# Shaping a nanobody to a sigma-70 surface

A tryptophan, with the largest of the standard side chains, sits in one helix of our target, a turn away from a phenylalanine. The target is RNA polymerase subunit sigma-70 from the Terrabacteria group, possibly a single domain of it.

Target sequence: MTYDDVLLLLEAPGLALRDLAAATERYERAFTRVAGGAIRYDKENVQGGGGDPDMPLIMVAQRSIELDEAQRAYTVAVEAAEHAIGILPDWRKQFVLASRYVDTPALTWPQIAEALGLSLRQTYRMKNNAINDICKMTDGRVLAAVS

Starting nanobody: QVQLVESGGGLVQAGGSLRLSCAASGNVNHVPSMGWYRQTPGSQRELVATIGRFARRSAGNTNYVDSVKGRFTISGDNAKNTVYLQMSSLKPEDTAVYYCNLRGYDAGASEFQDYWGQGTQVTVSS

Folding the sequences together gives this model.
């Protein structure tokens, strides 16, 4: 894998988590409308098919499918990133990449530097070295999802 | 705070097997590793095995002291926040109190913390 391939793999959990949060919020809004009684089923408003009593429940079901898809995508992204990180022998390199790209909430680079007793520059160097190590160890190989 | 509870110790004859378990509870964010140590009276705690956080999902980043290589296996179960030590071909020399260790970053204190279980006795009779 190239450096950029590894970086994309590492960044995928954060992007998928953002998508999962959005899908969760959309589901919760749709569910709240049904559960809170905000939906009007028997009212004077009949234009535009507003008389369909099943539309709010259909929306909840649709949002639930989207939520499940977002959860699966997040799980896959995390598993792929963790597999790549897990091949590293150096626990500091594992900590740098996992704390930045996989764990929630993500640590900032200054927080990671403080945790390891390193300068910010040394921390970025350790990140780059960790990514380069993954590149070397996966050269000519395709990373598989962990079990 | 993090709490560790060991189980699975006991008395076993030489050549026998035991499986130790360590369940972690509490706030376990940013955990780089877990491990097993052992101690006999009058001695310091000795590292037995460590497992990197990601190897708990699969075979991977594990380390063993030479005296247990090939006999002991450390593994993990992320769903239960649990690590295991499978001990086989036990010898009287393996008799000790076994301690679970979790090393984690505490963002509030801005430092790594080592957390220890209460210990579980393993006794191997001849």
């Amino acid at each position: 894998m190239t450096y950029d391939d590894v970086l994309l793999l590492l960044e995928a959990p954060g992007l998928a988590l953002r998508d999962l949060a959005a899908a969760t919020e959309r589901y919760e809004r749709a569910f709240t409308r049904v559960a809170g009684g905000a939906i009007r089923y028997d009212k004077e408003n009949v234009q535009g098919g507003g008389g369909d009593p099943d539309m709010p429940l259909i929306m909840v079901a649709q949002r639930s499918i989207e939520l499940d898809e977002a959860q699966r995508a997040y799980t896959v992204a995390v598993e792929a990133a963790e597999h790549a990180i897990g091949i590293l022998p150096d626990w500091r390199k594992q900590f740098v990449l996992a704390s930045r790209y996989v764990d929630t909430p993500a640590l900032t680079w200054p927080q990671i530097a403080e945790a390891l007793g390193l300068s910010l520059r040394q921390t970025y160097r350790m990140k780059n070295n960790a990514i380069n190590d993954i590149c070397k160890m996966t050269d000519g190989r395709v990373l598989a999802a962990v079990s | 705070q993090v709490q560790l509870v060991e189980s699975g110790g006991g008395l076993v004859q030489a050549g026998g097997s035991l499986r130790l378990s360590c369940a972690a509870s509490g706030n376990v964010n940013h955990v780089p590793s877990m491990g097993w140590y052992r101690q006999t009276p009058g001695s310091q705690r000795e590292l037995v095995a460590t497992i990197g956080r990601f190897a708990r999902r699969s075979a991977g980043n594990t380390n063993y002291v030479d005296s247990v290589k090939g006999r002991f296996t450390i593994s993990g179960d992320n769903a239960k926040n649990t690590v295991y030590l499978q001990m086989s071909s036990l010898k009287p020399e393996d008799t000790a109190v076994y301690y679970c260790n979790l090393r984690g970053y505490d963002a509030g204190a801005s430092e790594f913390q080592d957390y220890w279980g209460q210990g579980t006795q393993v006794t191997v009779s001849s």

The two aromatic residues are the target's W91 and F95. Numbering runs sequentially along each chain and follows no antibody scheme. All structures and effects described here were predicted by computation at the binding interface, and none was measured.

Each variant was built on, and compared with, the best design so far, called the template. The first template was the starting nanobody, which could not be placed on the target with confidence.

## 1. P32I/F54Y/F112L

When P32I/F54Y/F112L was introduced, predicted binding declined. The edits removed a proline from CDR1, added a hydroxyl in CDR2 and replaced a CDR3 ring with an aliphatic chain. Neither design had a reliable pose, so contacts could not explain the decline.

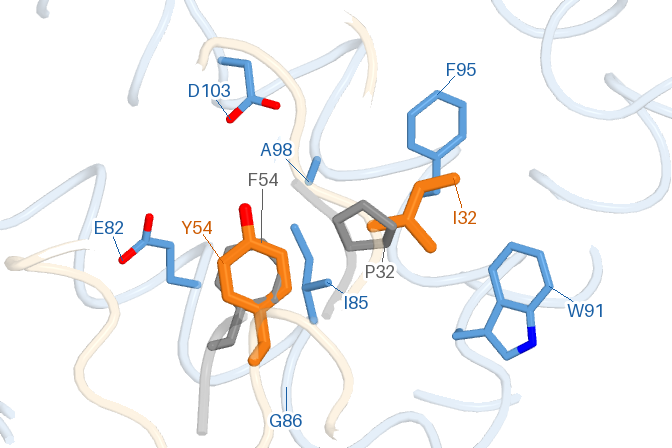
F54Y and P32I are shown near target residues including E82, W91 and F95, with old side chains gray, new ones orange and the target's blue. In every panel, a dashed line is a polar contact in that particular model; the discussion ignores those that don't recur across predictions.

## 2. Y105R

Following Y105R, the target was predicted to be bound less well than by the template. A flexible, positive side chain replaced an aromatic one in CDR3, and the nanobody's placement stayed uncertain.

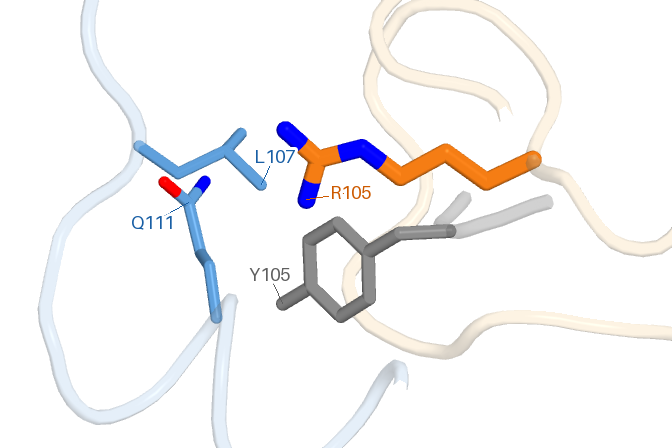
Y105R is shown near the target's L107 and Q111, with the old binder laid onto the new pose.

## 3. P32L/Y105R/S110D/F112I

The P32L/Y105R/S110D/F112I variant showed poorer predicted binding. Alongside a leucine in CDR1, it gave CDR3 two charges and removed two of its rings. No dependable pose emerged.

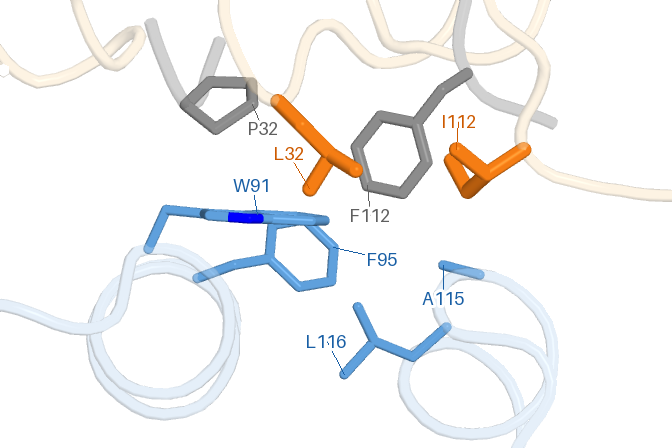
F112I and P32L are shown with the target's W91, F95, A115 and L116.

## 4. R53E/Y105G/F112I

With R53E/Y105G/F112I in the template, modelled binding fell. A CDR2 charge was reversed and the same two CDR3 rings were removed, with no trustworthy contacts to separate the effects.

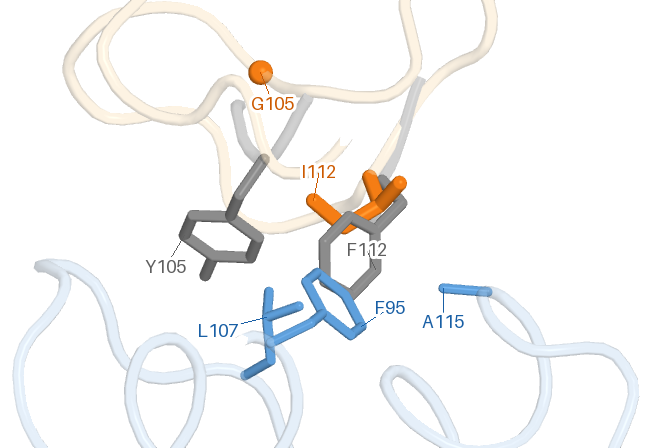
F112I and Y105G are shown near the target's F95, L107 and A115, with the old binder overlaid on the new pose.

## 5. F112P

After F112P, the target was expected to be bound more weakly. Proline restricts the backbone and offers less surface than phenylalanine, and this exchange in CDR3 left the pose unresolved.

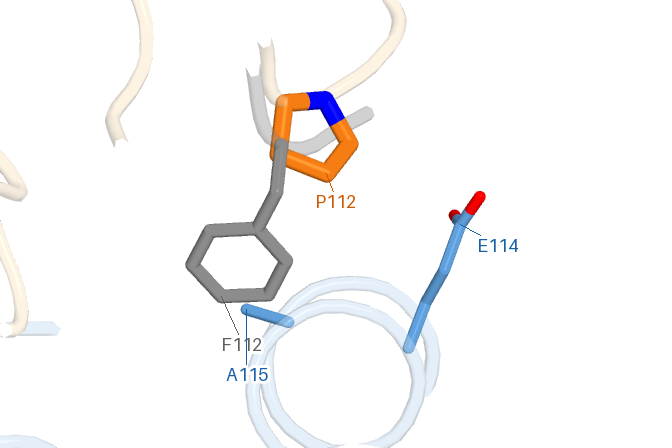
F112P is shown beside the target's E114 and A115, with the old binder superposed on the new pose.

## 6. F54G/R57N/S58N/Y105S

The F54G/R57N/S58N/Y105S variant had weaker computed binding. CDR2 lost a ring and a positive charge, and CDR3 lost a ring. The smaller, polar side chains brought no convincing placement.

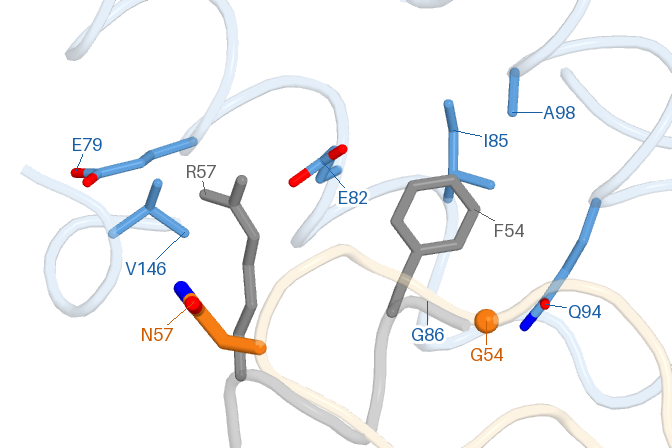
F54G and R57N are shown with target residues including E82, I85, Q94 and A98.

## 7. Y105K

When Y105K was introduced, predicted binding dropped, again without a reliable pose. Arginine and lysine had now each done worse as single edits, suggesting that this CDR3 position preferred tyrosine to a long, positive side chain.

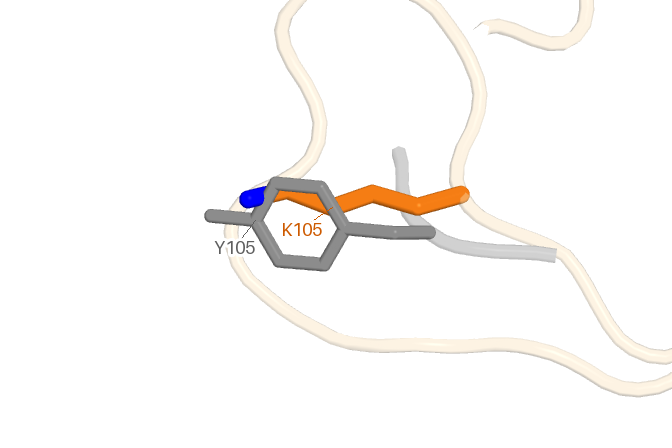
Y105K is shown with the old binder laid onto the new pose and no target residue close enough to draw.

## 8. F112S

Following F112S, the target was predicted to be held less well. A small hydroxyl side chain took the place of the CDR3 phenyl ring, and the pose remained in doubt.

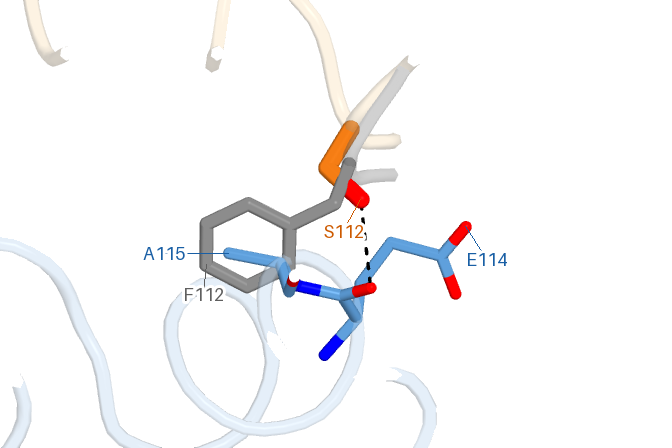
F112S is shown beside the target's E114 and A115, with the old binder overlaid on the new pose.

## 9. R53N/S58A/S110P

The R53N/S58A/S110P variant showed poorer modelled binding. It removed a charge and a hydroxyl from CDR2 and put a proline in CDR3. With no secure pose, the cause was unclear, and the starting nanobody remained the template.

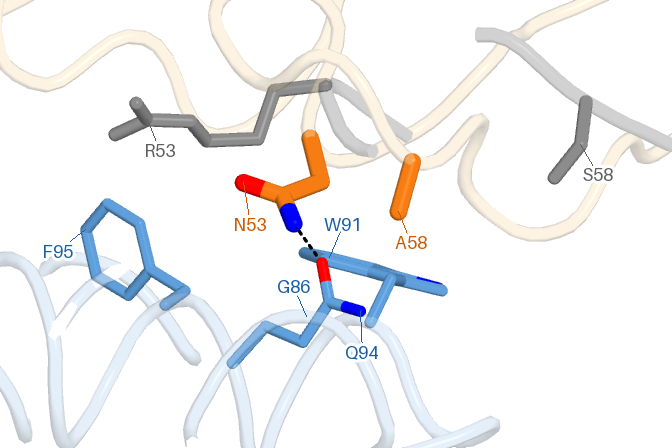
R53N and S58A are shown near the target's G86, W91, Q94 and F95, with the old binder superposed on the new pose.

## 10. F112W

When F112W was introduced, predicted binding improved greatly, and a confident pose appeared. The new CDR3 tryptophan packed against the target's F95 and A115 and formed a hydrogen bond to the backbone of A115.

Indole offers a broader face than phenylalanine and adds an NH donor. That combination probably suited this nonpolar patch with its available backbone carbonyl, and leucine, isoleucine, proline and serine could not supply it. Because the edit was made alone, the gain belonged to it. This variant became the template.

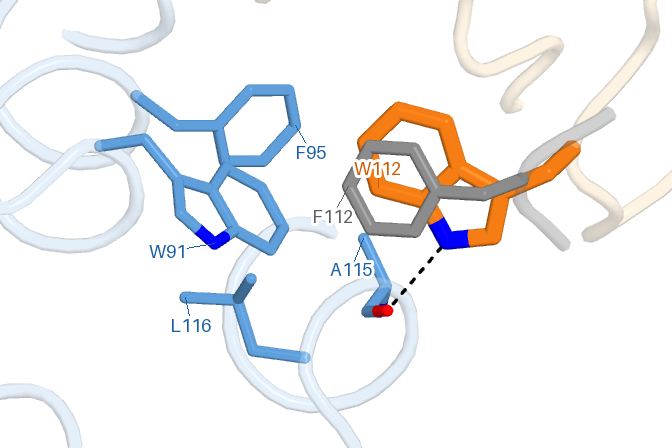
F112W is shown with the target's W91, F95, A115 and L116.

## 11. N27D/P32L/F54I/S110L

Following N27D/P32L/F54I/S110L, the target was predicted to be bound far less well. In CDR2, the binder's F54 had lain across the target's E82, I85, G86, Q94 and A98. Isoleucine kept the first three and made a hydrogen bond from its backbone to Q94, but no longer packed on Q94 or A98. In CDR3, S110L exchanged a hydrogen bond to the target's E114 for a glancing contact.

In CDR1, leucine 32 rested on the target's W91 as proline had. N27D lost a faint contact with the target's T104, and the binder's N29 stopped packing on D103. The reduced coverage at 54 and the missing hydroxyl at 110 were plausible causes, though neither was isolated.

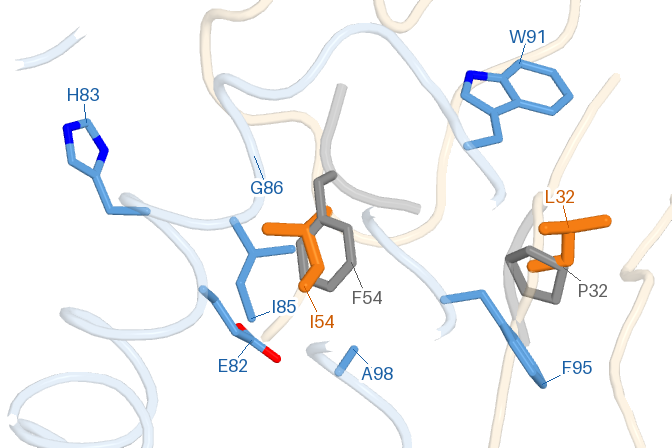
F54I and P32L are shown with target residues including E82, I85, W91 and A98.

## 12. H30Y/M34R/A107P

The H30Y/M34R/A107P variant showed better predicted binding. In CDR1, tyrosine 30 kept histidine's packing on the target's S99, D103 and L107, along with hydrogen bonds to D103 and the P105 backbone, but lost one to S99. In CDR3, alanine 107 had only brushed the target's L107 and Q111, whereas proline packed against L107. Residue 34 made no lasting contact in either form.

Proline may have helped by stiffening the loop against a nonpolar neighbor, but the credit could not be divided. Although the binder's R53 lost a salt bridge to the target's E82, the variant came out ahead and all three edits entered the template.

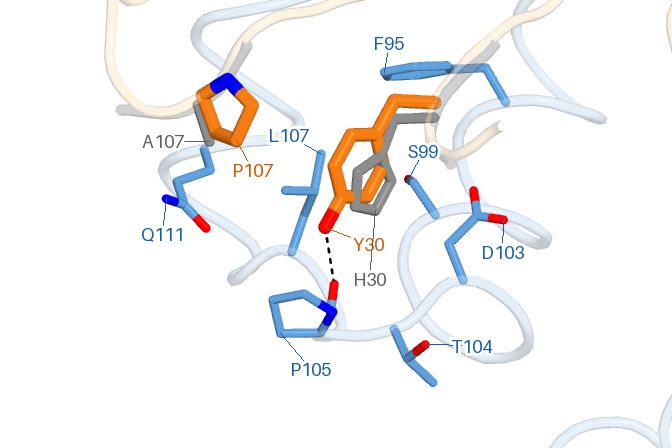
H30Y and A107P are shown with target residues including S99, D103, P105 and L107.

## 13. V28H/Y30W/P32V/F54G

With V28H/Y30W/P32V/F54G, modelled binding fell sharply and the confident pose was lost. The edits altered three CDR1 residues, including those resting on the target's W91 and its loop around D103, and removed the CDR2 ring that had spanned E82 to A98. Glycine could not replace that packing, and tryptophan may have crowded the loop, but either explanation remained an inference.

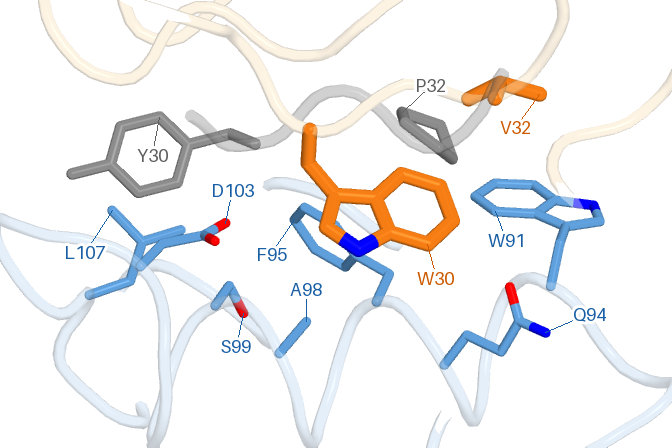
Y30W and P32V are shown with target residues including W91, S99, D103 and L107.

## 14. V28L/P32L/R57D/G104R

After V28L/P32L/R57D/G104R, the target was predicted to be bound better than by the template. The edited positions changed little at the interface. Residue 28 still grazed the target's D103 and residue 32 still packed on W91. R57D lost a marginal contact with the target's S147, and residue 104 had no steady partner before or after.

The gains lay elsewhere: the binder's S33, R56 and framework N61 now packed on the target's W91, H83 and P89 respectively, while W112 lost a contact with W91. The loops may have settled differently. P32L had also appeared in two poorer variants, so it could not be credited by itself. All four edits were carried forward.

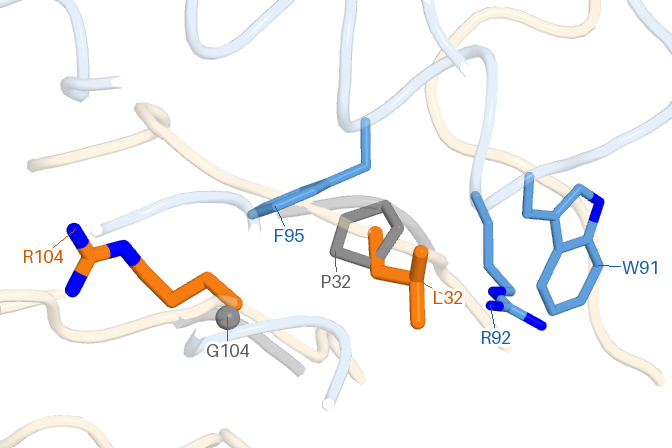
P32L and G104R are shown with the target's W91, R92 and F95.

## 15. Y30F

The Y30F variant showed essentially unchanged predicted binding. Removing the hydroxyl cost the hydrogen bond to the target's P105 backbone, but packing on S99, D103 and L107 survived, as did the bond from the binder's backbone to D103. Elsewhere, the binder's N61 gained a hydrogen bond to W91 and R56 lost one to H83. The hydroxyl therefore seemed dispensable, though the template kept its tyrosine.

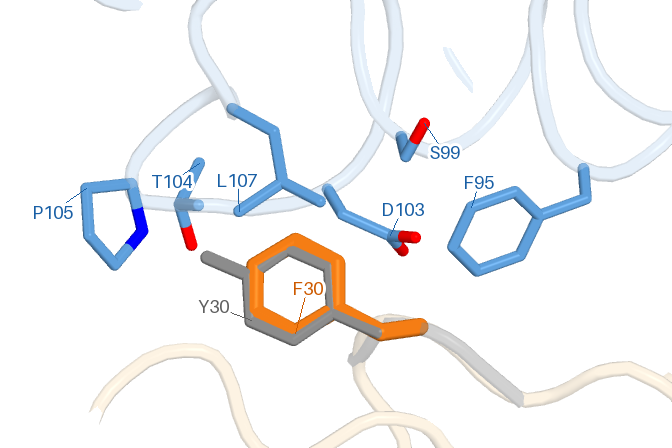
Y30F is shown with target residues including S99, D103, P105 and L107.

## 16. S33Q/R56T/Y105V/P107W

When S33Q/R56T/Y105V/P107W was introduced, predicted binding declined steeply. In CDR2, the shorter threonine gave up arginine's hydrogen bond and packing with the target's H83, barely reaching it. Glutamine 33 still met the target's W91, valine 105 still met F95 and A115, and tryptophan 107 added Q111 to its contact with L107.

However, the binder's W112 lost its packing on F95 and A115 and met W91 instead. The binder's F54 stopped packing on Q94, while R53 gained a backbone hydrogen bond to it. Redistributing bulk in CDR3 may have displaced W112, at a cost the new contacts did not repay. The template was retained.

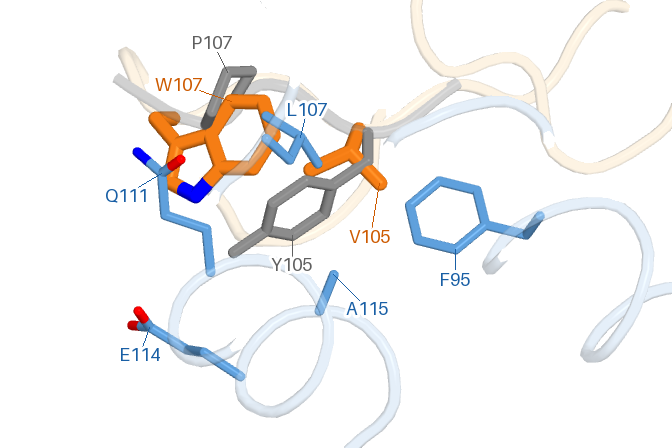
Y105V and P107W are shown with the target's F95, L107, Q111, E114 and A115.

## What the target wants

The best design was variant 14, carrying V28L/H30Y/P32L/M34R/R57D/G104R/A107P/F112W. It had a confident interface and far better predicted binding than the start.

Final nanobody: QVQLVESGGGLVQAGGSLRLSCAASGNLNYVLSRGWYRQTPGSQRELVATIGRFARDSAGNTNYVDSVKGRFTISGDNAKNTVYLQMSSLKPEDTAVYYCNLRRYDPGASEWQDYWGQGTQVTVSS

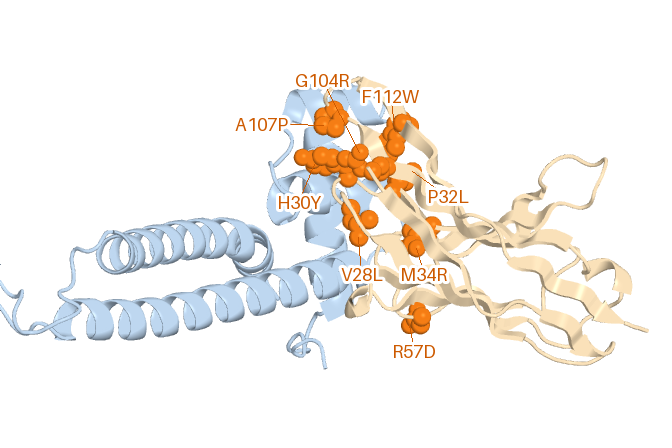
The whole final complex is shown with the target pale blue, the binder pale orange and side chains that differ from the start as orange spheres.

Above all, the predictions favored tryptophan at binder position 112, packed on the target's F95 and A115 and hydrogen-bonded to the A115 backbone. Y105 shared that patch. They also favored a ring at 30 against the target's S99, D103 and L107, where tyrosine and phenylalanine served about equally.

Less directly, they supported phenylalanine at 54 across the target's E82, I85, Q94 and A98, and a compact proline at 107 against its L107. The binder's L32, S33, T50 and N61 surrounded the target's W91. Polar side chains completed the interface: the binder's R53 formed a salt bridge with D103, while N29, R56 and S110 hydrogen-bonded to the T104 backbone, H83 and E114 respectively.

The predictions argued against small side chains at 112 and positive ones at 105. Shrinking F54, shortening R56 and replacing S110 also looked unfavorable, although these were only tried alongside other edits.